# A helical minibinder against ribose-5-phosphate isomerase

Our target is ribose-5-phosphate isomerase from Bacteria candidate phyla. The site we are looking at takes in the end of a helix, the extended stretch after it and the nearby amino terminus.

Here is the target: MIYIASDHGGFELKEKIIGFLEHKGILVSNKGPFTYDLNDDYPDYVAPVISKMREDPGSKAIFLCRNGVGVSVLANKFKGIRAALSWNTEHARSSRNDDDSNVLALPSDHLSEEQAFNIVAAWLDTPFSNEERHIRRLEKVKNLEKSAHG

And here is the starting binder: MSEREKRQRYLAAVLFRVLEEGIDQGASPEAYAPYPLVQLIYREMRRAPSSAEPAEALLRLYAAMSEAEKDELFAQLYALLEARRRQ

Modelled complex:
């Protein structure tokens, strides 16, 4: 499943991305906000998505806020999440190919609709390489994640 | 893929978004009573066990539909969306 969420800073672009994905025939689970709320905070939408991803192996999520940093930082606090903050298609593609990213973070203030659509398409269309060196690096990250206490 | 197949996939994705929002908002199946095929899918998506996603329920029912049933389903989706826009 592909999940999508934002705060108010990412709300308009999130709605545009949903329409873009629907036109490609891609099912997307919108986890809010469903209306613009200037007073919302992205953790309230992002954390529930991460909980669903734990129950949904192979799932991906797209998170948006103004600069993308907040949603990226938050997502990467959780075990098994590999969030990539991407600002162009080549970066998004490499995050999939090399790093098996399962979360795409988008900086809404810094992207046009067209840029965001191209980034999302490239990210979703790029498989993980499954190359030994990439797998090895990810296992090292995972082992450090297990031993982390805070 | 044909233009018809592209349109069908688009409308299935729209249907999924609409019905999942209804699940998240706790909508009763009675909200979809004017739209029997939409309501059928909604009930099955709500019943999806934790090990099966609502998307799997929609896609399974959709794949089992005849082309005539798919046409009727999407006519009901259009009527639903039109009714919401008037609100």
């Amino acid at each position: 499943m592909i999940y999508i969420a934002s705060d108010h800073g990412g709300f308009e672009l999130k709605e545009k991305i949903i329409g873009f994905l629907e036109h490609k025939g891609i099912l997307v689970s919108n986890k809010g906000p469903f209306t613009y709320d200037l007073n919302d905070d992205y953790p309230d939408y992002v954390a529930p998505v991460i909980s669903k991803m734990r129950e949904d192996p192979g799932s991906k999520a797209i998170f948006l806020c103004r600069n993308g940093v907040g949603v990226s930082v938050l997502a990467n606090k959780f075990k098994g999440i590999r969030a990539a903050l991407s600002w162009n298609t080549e970066h998004a593609r490499s995050s999939r190919n090399d790093d098996d990213s399962n979360v795409l973070a988008l900086p809404s203030d810094h992207l046009s609709e067209e840029q965001a659509f191209n980034i999302v398409a490239a990210w979703l269309d790029t498989p993980f390489s499954n190359e030994e060196r990439h797998i090895r690096r990810l296992e090292k990250v995972k082992n450090l994640e297990k031993s982390a206490h805070g | 893929m044909s233009e018809r197949e592209k349109r069908q996939r688009y409308l299935a994705a729209v249907l999924f978004r609409v019905l999942e929002e209804g699940i998240d908002q706790g909508a009763s199946p009675e909200a979809y009573a004017p739209y029997p095929l939409v309501q059928l899918i909604y009930r099955e998506m709500r019943r999806a066990p934790s090990s099966a996603e609502p998307a799997e329920a929609l896609l399974r029912l959709y794949a089992a539909m005849s082309e005539a049933e798919k046409d009727e389903l999407f006519a009901q989706l259009y009527a639903l969306l039109e009714a919401r826009r008037r609100q």

The binder's first helix lies across this site. Its Tyr10, Ala13, Val14 and Arg17 gather around target Glu22, Phe16 rests on target Met1, Leu27, Val28 and Ser29, and Glu20 and Asp24 form salt bridges with target Lys31.

We compare each variant with its parent, the best design so far. All structures and binding effects here are computed, not measured.

## Along the first helix

If the binder is given Arg9Glu, it will likely bind the target far worse. Arg9 only grazes target Gly25, yet the variant has no reliable bound position. Reversing a charge may matter, but so light a contact does not explain the loss.

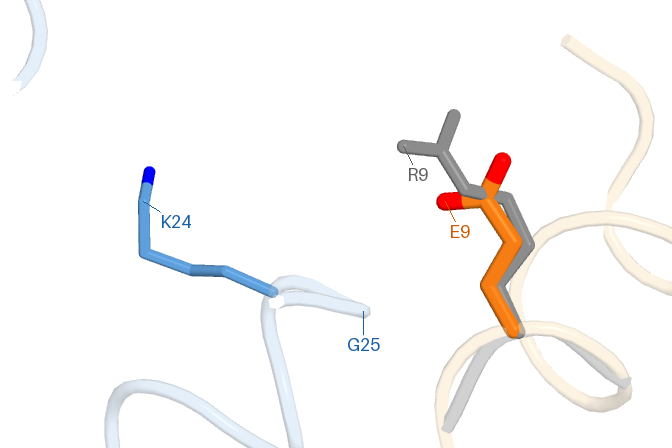
Arg9Glu laid onto the parent's pose near target Lys24 and Gly25, with the old side chain gray, the new one orange and target residues blue. Each close-up shows one of several predicted models, with close polar atoms joined by dashes; the discussion ignores those that don't recur across predictions.

The predicted interaction between the target and the Glu20Asp variant benefits. Both acids touch and hydrogen-bond to target Ser29 and pair with target Lys31. Aspartate is a carbon shorter, so it may make the same contacts with less flexibility to give up. We carry Asp20 forward.

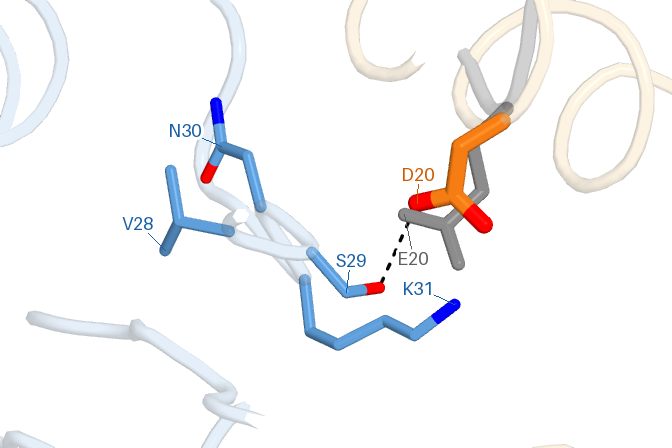
Glu20Asp beside target Val28, Ser29, Asn30 and Lys31.

## The rim and the surfaces beyond it

Here is the call for Glu53Arg: predicted binding is about flat. Neither side chain at this third-helix position keeps contact with the target. Nearby, binder Ser51 stops packing against target Tyr3, at no evident cost. The parent stays.

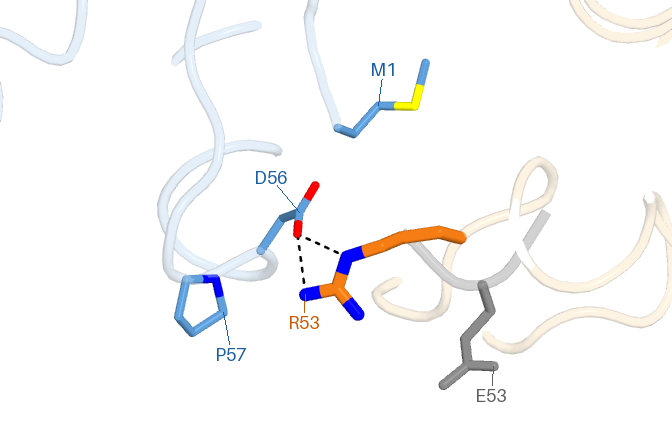
Glu53Arg with target Met1, Asp56 and Pro57.

When Met1Pro is introduced into the parent, modelled binding holds steady. This is the binder's own first residue, and it lies away from the target in either form.

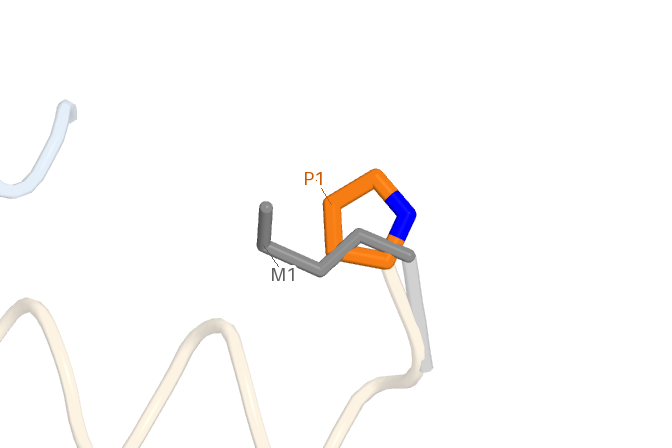
Met1Pro, with no target residue close enough to draw.

With Ala79Glu, the binder is expected to hold the target about as firmly. The new charge sits on the fourth helix and, like the alanine, has no partner on the target. Neither of these remote replacements is kept.

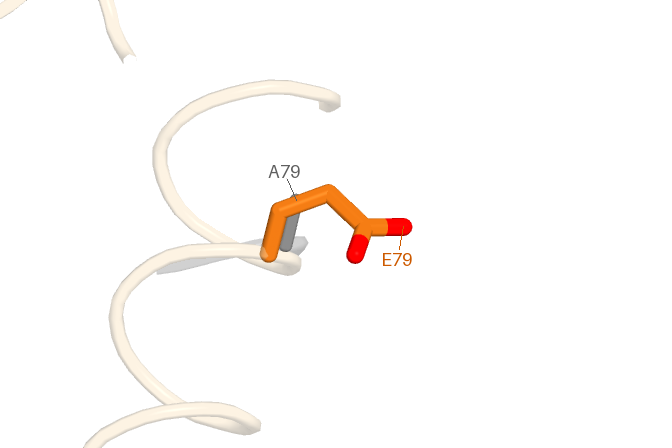
Ala79Glu, with no target residue nearby.

## Facing target Phe34 and Glu22

If the binder is given Glu21Lys, it will likely bind much as before. Both side chains lean from the first helix onto target Phe34, which suggests that their carbon stems matter more here than their charge. Packing of binder Val14 on target Glu22 and of binder Ser51 on target Tyr3 drops away. We keep Glu21.

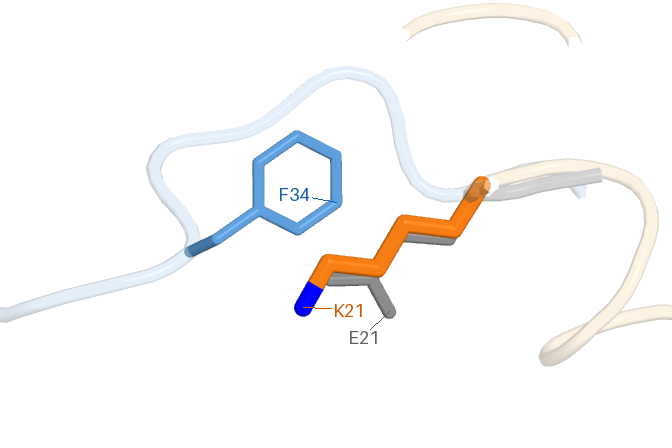
Glu21Lys beside target Phe34.

The predicted interaction between the target and the variant combining Tyr10Phe, Arg17Val and Glu21Lys suffers badly. In the parent, Tyr10 lies against target Glu22 and His23, and Arg17 makes a salt bridge with that glutamate. Now no convincing complex emerges. Glu21Lys alone is tolerated, so suspicion falls on the missing arginine charge or tyrosine hydroxyl, though we cannot separate them here.

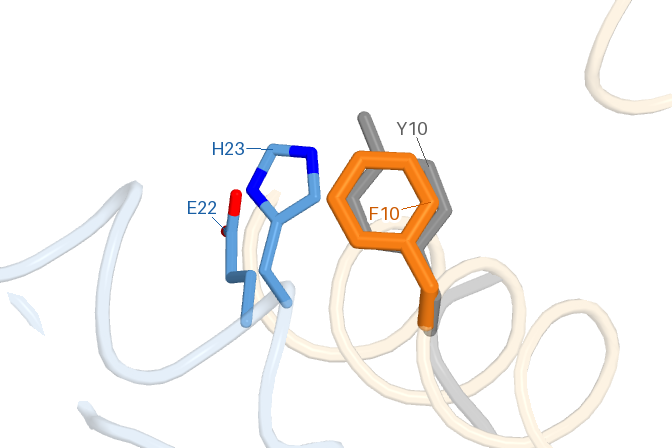
Tyr10Phe laid onto the parent's pose, with target Glu22 and His23.

## The third helix at the edge of the site

Here is the call for Ala52Ser, Leu58Phe and Ala68Glu together: computed binding is essentially flat. Ser52 touches target Asp56 as the alanine does, Phe58 newly reaches target Leu27, and position 68 stays out of contact. Binder Glu21 gains a hydrogen bond to target Asn30, while Phe16 and Ser51 lose packing on target Ser29 and Tyr3, respectively. Gains and losses may cancel, and the parent stays.

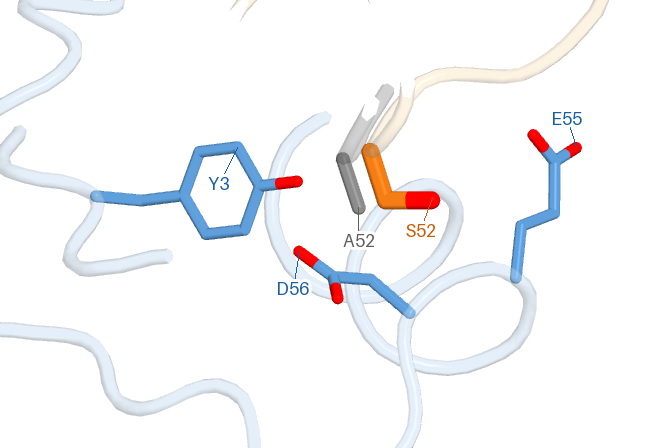
Ala52Ser with target Tyr3, Glu55 and Asp56.

When Tyr35Phe, Pro54Arg and Tyr78Arg are introduced into the parent, predicted binding improves. None of the old residues steadily touches the target. Of the new ones, only Arg54 comes close, and its neighbour is target Lys31, a like charge that should repel it.

Elsewhere, binder Arg17 now packs against target Ile18, and Glu21 touches and hydrogen-bonds to target Asn30, while Asp20 loses its packing on target Ser29 and Ser51 lets go of target Tyr3. Perhaps the first helix seats better, but no single replacement can take the credit. All three go forward.

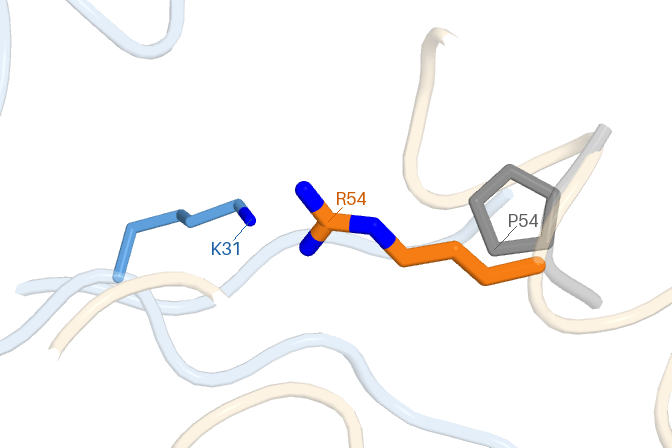
Pro54Arg near target Lys31.

With Ala52Ser alone, the binder is predicted to hold the target about as firmly as this new parent. Alanine just brushes target Met1, Tyr3 and Asp56. Serine hydrogen-bonds to that aspartate, and binder Ser51 regains packing on Tyr3. A bond at the rim may do little more than replace one to water. We keep the alanine.

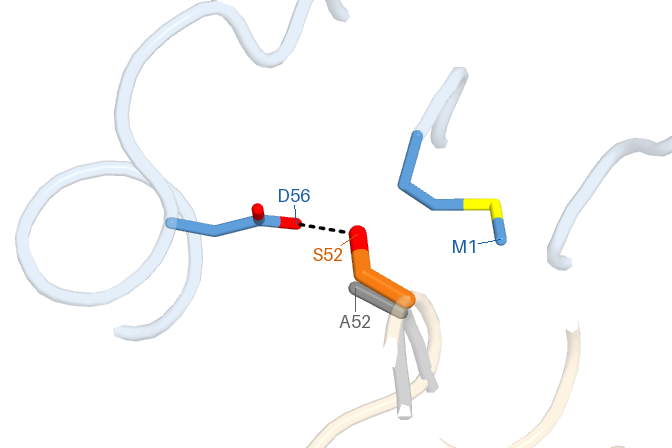
Ala52Ser with target Met1 and Asp56.

## From target Met1 and Leu27 across to Glu22

If the binder is given Phe16Met, Ser51Met and Ala52Met, it will likely bind far worse. Where the ring spans target Met1, Leu27, Val28 and Ser29, Met16 reaches only Leu27. Met51 rests against target Tyr3 and Lys31, giving up the serine's packing on target Met1 and its hydrogen bonds to Ser29 and Lys31. Met52 merely skims target Asp56. Losing the broad ring is a plausible cause, but it is not isolated.

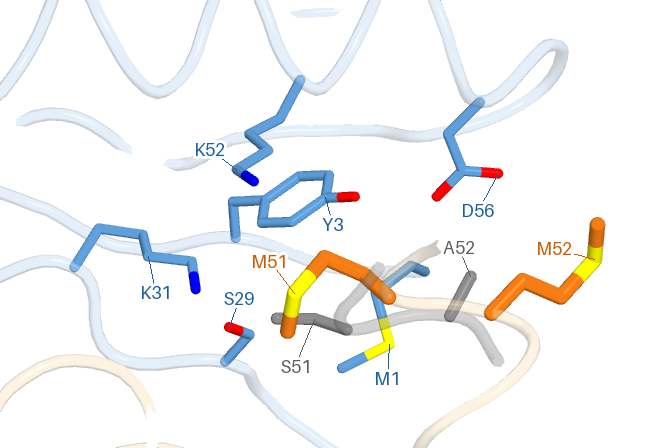
Ser51Met and Ala52Met with target Met1, Tyr3, Ser29, Lys31, Lys52 and Asp56.

The modelled interaction between the target and the variant with Phe16His, Gln25Gly and Leu59Phe suffers. The smaller, more polar His16 keeps target Met1 and Leu27 but loses Val28 and Ser29. Gly25 gives up the glutamine's contact with target Phe34 and may loosen the first helix, while position 59 still meets target Leu27. Binder Ser51 also trades target Met1 and Ser29 for Tyr3. Any of these could contribute.

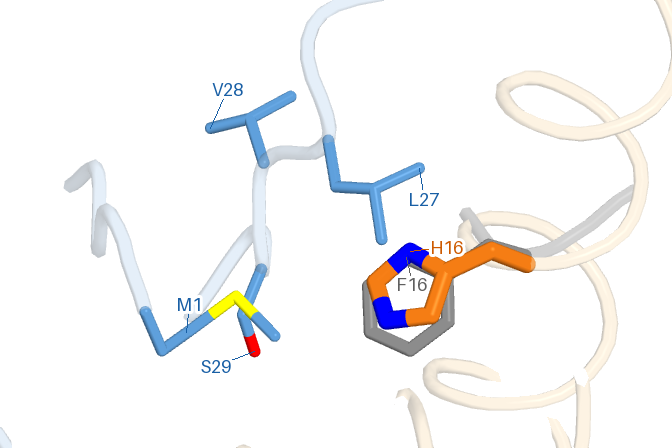
Phe16His with target Met1, Leu27, Val28 and Ser29.

Here is the call for Arg17Ile: predicted binding is sharply down. Arginine lays its long stem against target Ile18 and Glu22 and pairs its charge with the glutamate. With short, uncharged isoleucine, the binder cannot be placed with confidence. This time position 17 is isolated, and we can infer that its reach, its charge or both matter.

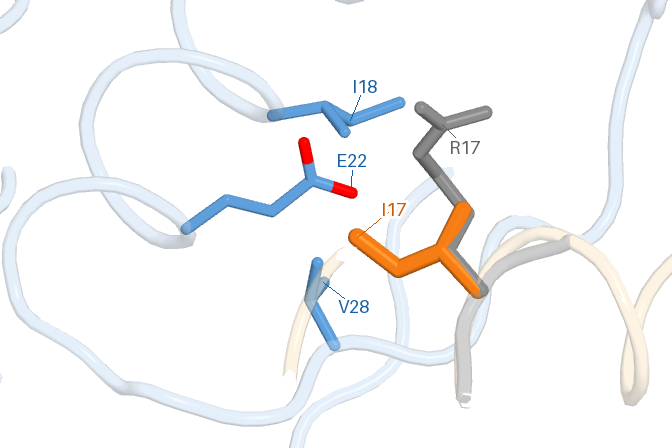
Arg17Ile laid onto the parent's pose, with target Ile18, Glu22 and Val28.

When Phe16Tyr, Ala64Gly and Lys70Arg are introduced into the parent, computed binding holds steady. Tyr16 covers the same target residues as phenylalanine, consistent with this patch favoring a broad aromatic ring. Positions 64 and 70 remain off the interface, and binder Ser51 slips off target Met1. The parent stays.

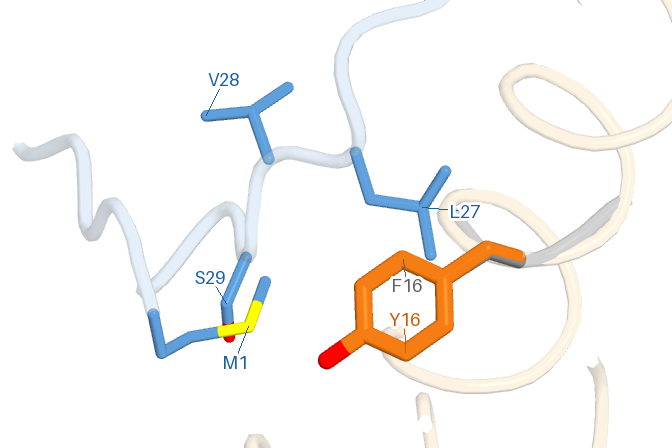
Phe16Tyr with target Met1, Leu27, Val28 and Ser29.

## Around target Ser29 and Lys31, and farther out

With Ser51Val, the binder is expected to hold the target about as firmly. Valine loses the hydrogen bonds to target Ser29 and Lys31, but keeps target Met1 and adds Tyr3. Either the extra packing compensates or those bonds contribute little. We keep the serine.

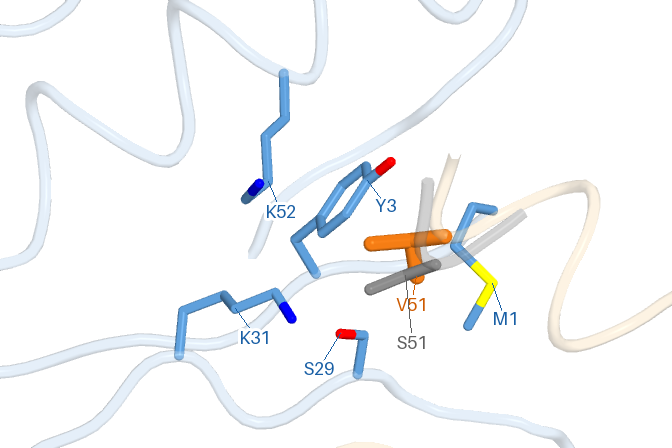
Ser51Val with target Met1, Tyr3, Ser29, Lys31 and Lys52.

If the binder is given Arg43Glu, it will likely bind no differently. This second-helix position has no lasting target contact with either charge, and the replacement is not kept.

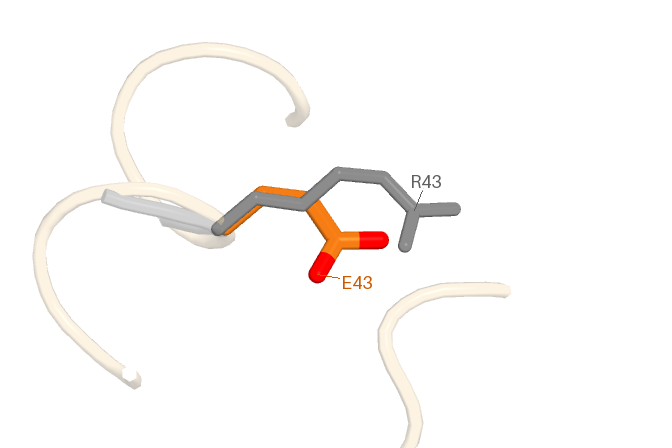
Arg43Glu, with no target residue in range.

The predicted interaction between the target and the variant with Phe16Met, Glu21Tyr and Gln25Lys suffers greatly. In the parent, Phe16 covers the patch around target Leu27, Glu21 bonds to target Asn30, and Glu21 and Gln25 both touch target Phe34. The variant gives us no trustworthy arrangement to inspect. Both variants with Met16 fare very poorly, though each carries other replacements.

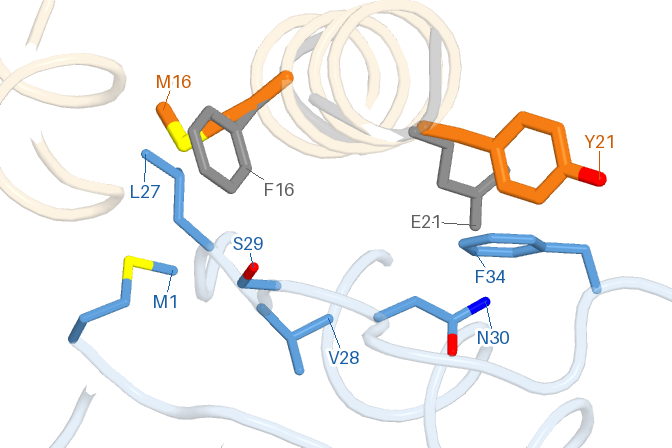
Glu21Tyr and Phe16Met laid onto the parent's pose, with target Met1, Leu27, Val28, Ser29, Asn30 and Phe34.

Here is the call for Asp20Ala: modelled binding is far down. Alanine can make neither the hydrogen bond to target Ser29 nor the salt bridge to target Lys31, and the binder's placement becomes uncertain. Since both glutamate and aspartate support a complex, the carboxylate appears to be what counts.

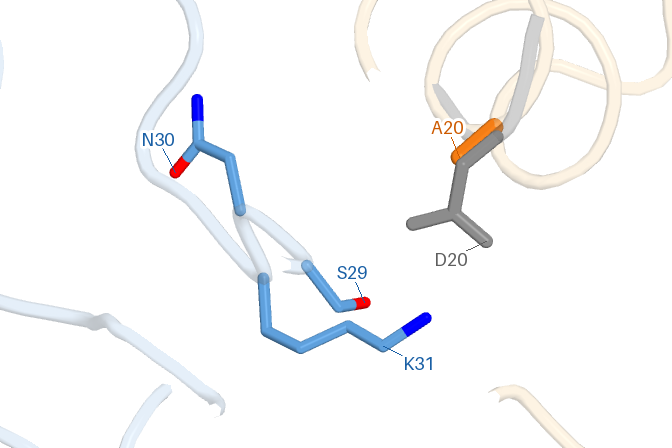
Asp20Ala laid onto the parent's pose, with target Ser29, Asn30 and Lys31.

## The interface as a whole

The best design carries Glu20Asp, Tyr35Phe, Pro54Arg and Tyr78Arg. It is predicted to bind far better than the start, with a confidently modelled interface.

Here is its sequence: MSEREKRQRYLAAVLFRVLDEGIDQGASPEAYAPFPLVQLIYREMRRAPSSAERAEALLRLYAAMSEAEKDELFAQLRALLEARRRQ

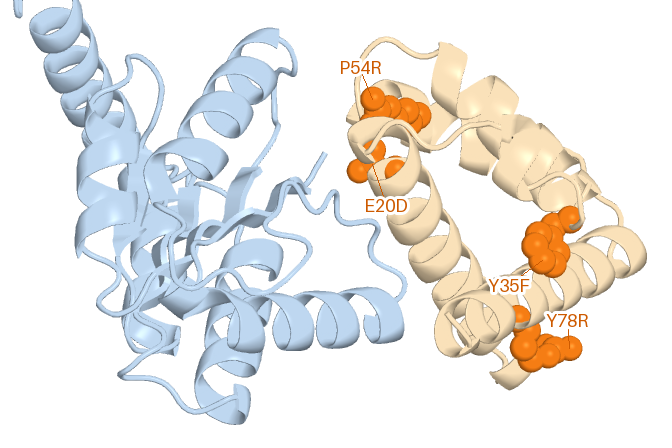
The final complex, with the target pale blue, the binder pale orange and side chains that differ from the start as orange spheres.

So what does this target want? The predictions favor a helix that offers arginine at binder position 17 to target Glu22 and Ile18, and an acid at 20, preferably aspartate, to target Ser29 and Lys31. At 16 they favor phenylalanine or tyrosine over the patch around target Leu27, although that evidence comes from combined replacements. Binder Tyr10, Ala13, Val14, Glu21, Asp24, Gln25 and Leu59 surround this core.

The predictions tolerate lysine at 21, valine at 51 and many changes away from the site, and they favor Phe35, Arg54 and Arg78 as a set. They argue against an acid at 9, against swapping the charges at 17 or 20 for nonpolar side chains and, less certainly, against methionine or histidine at 16. An extra contact at the rim is not by itself enough to improve predicted binding.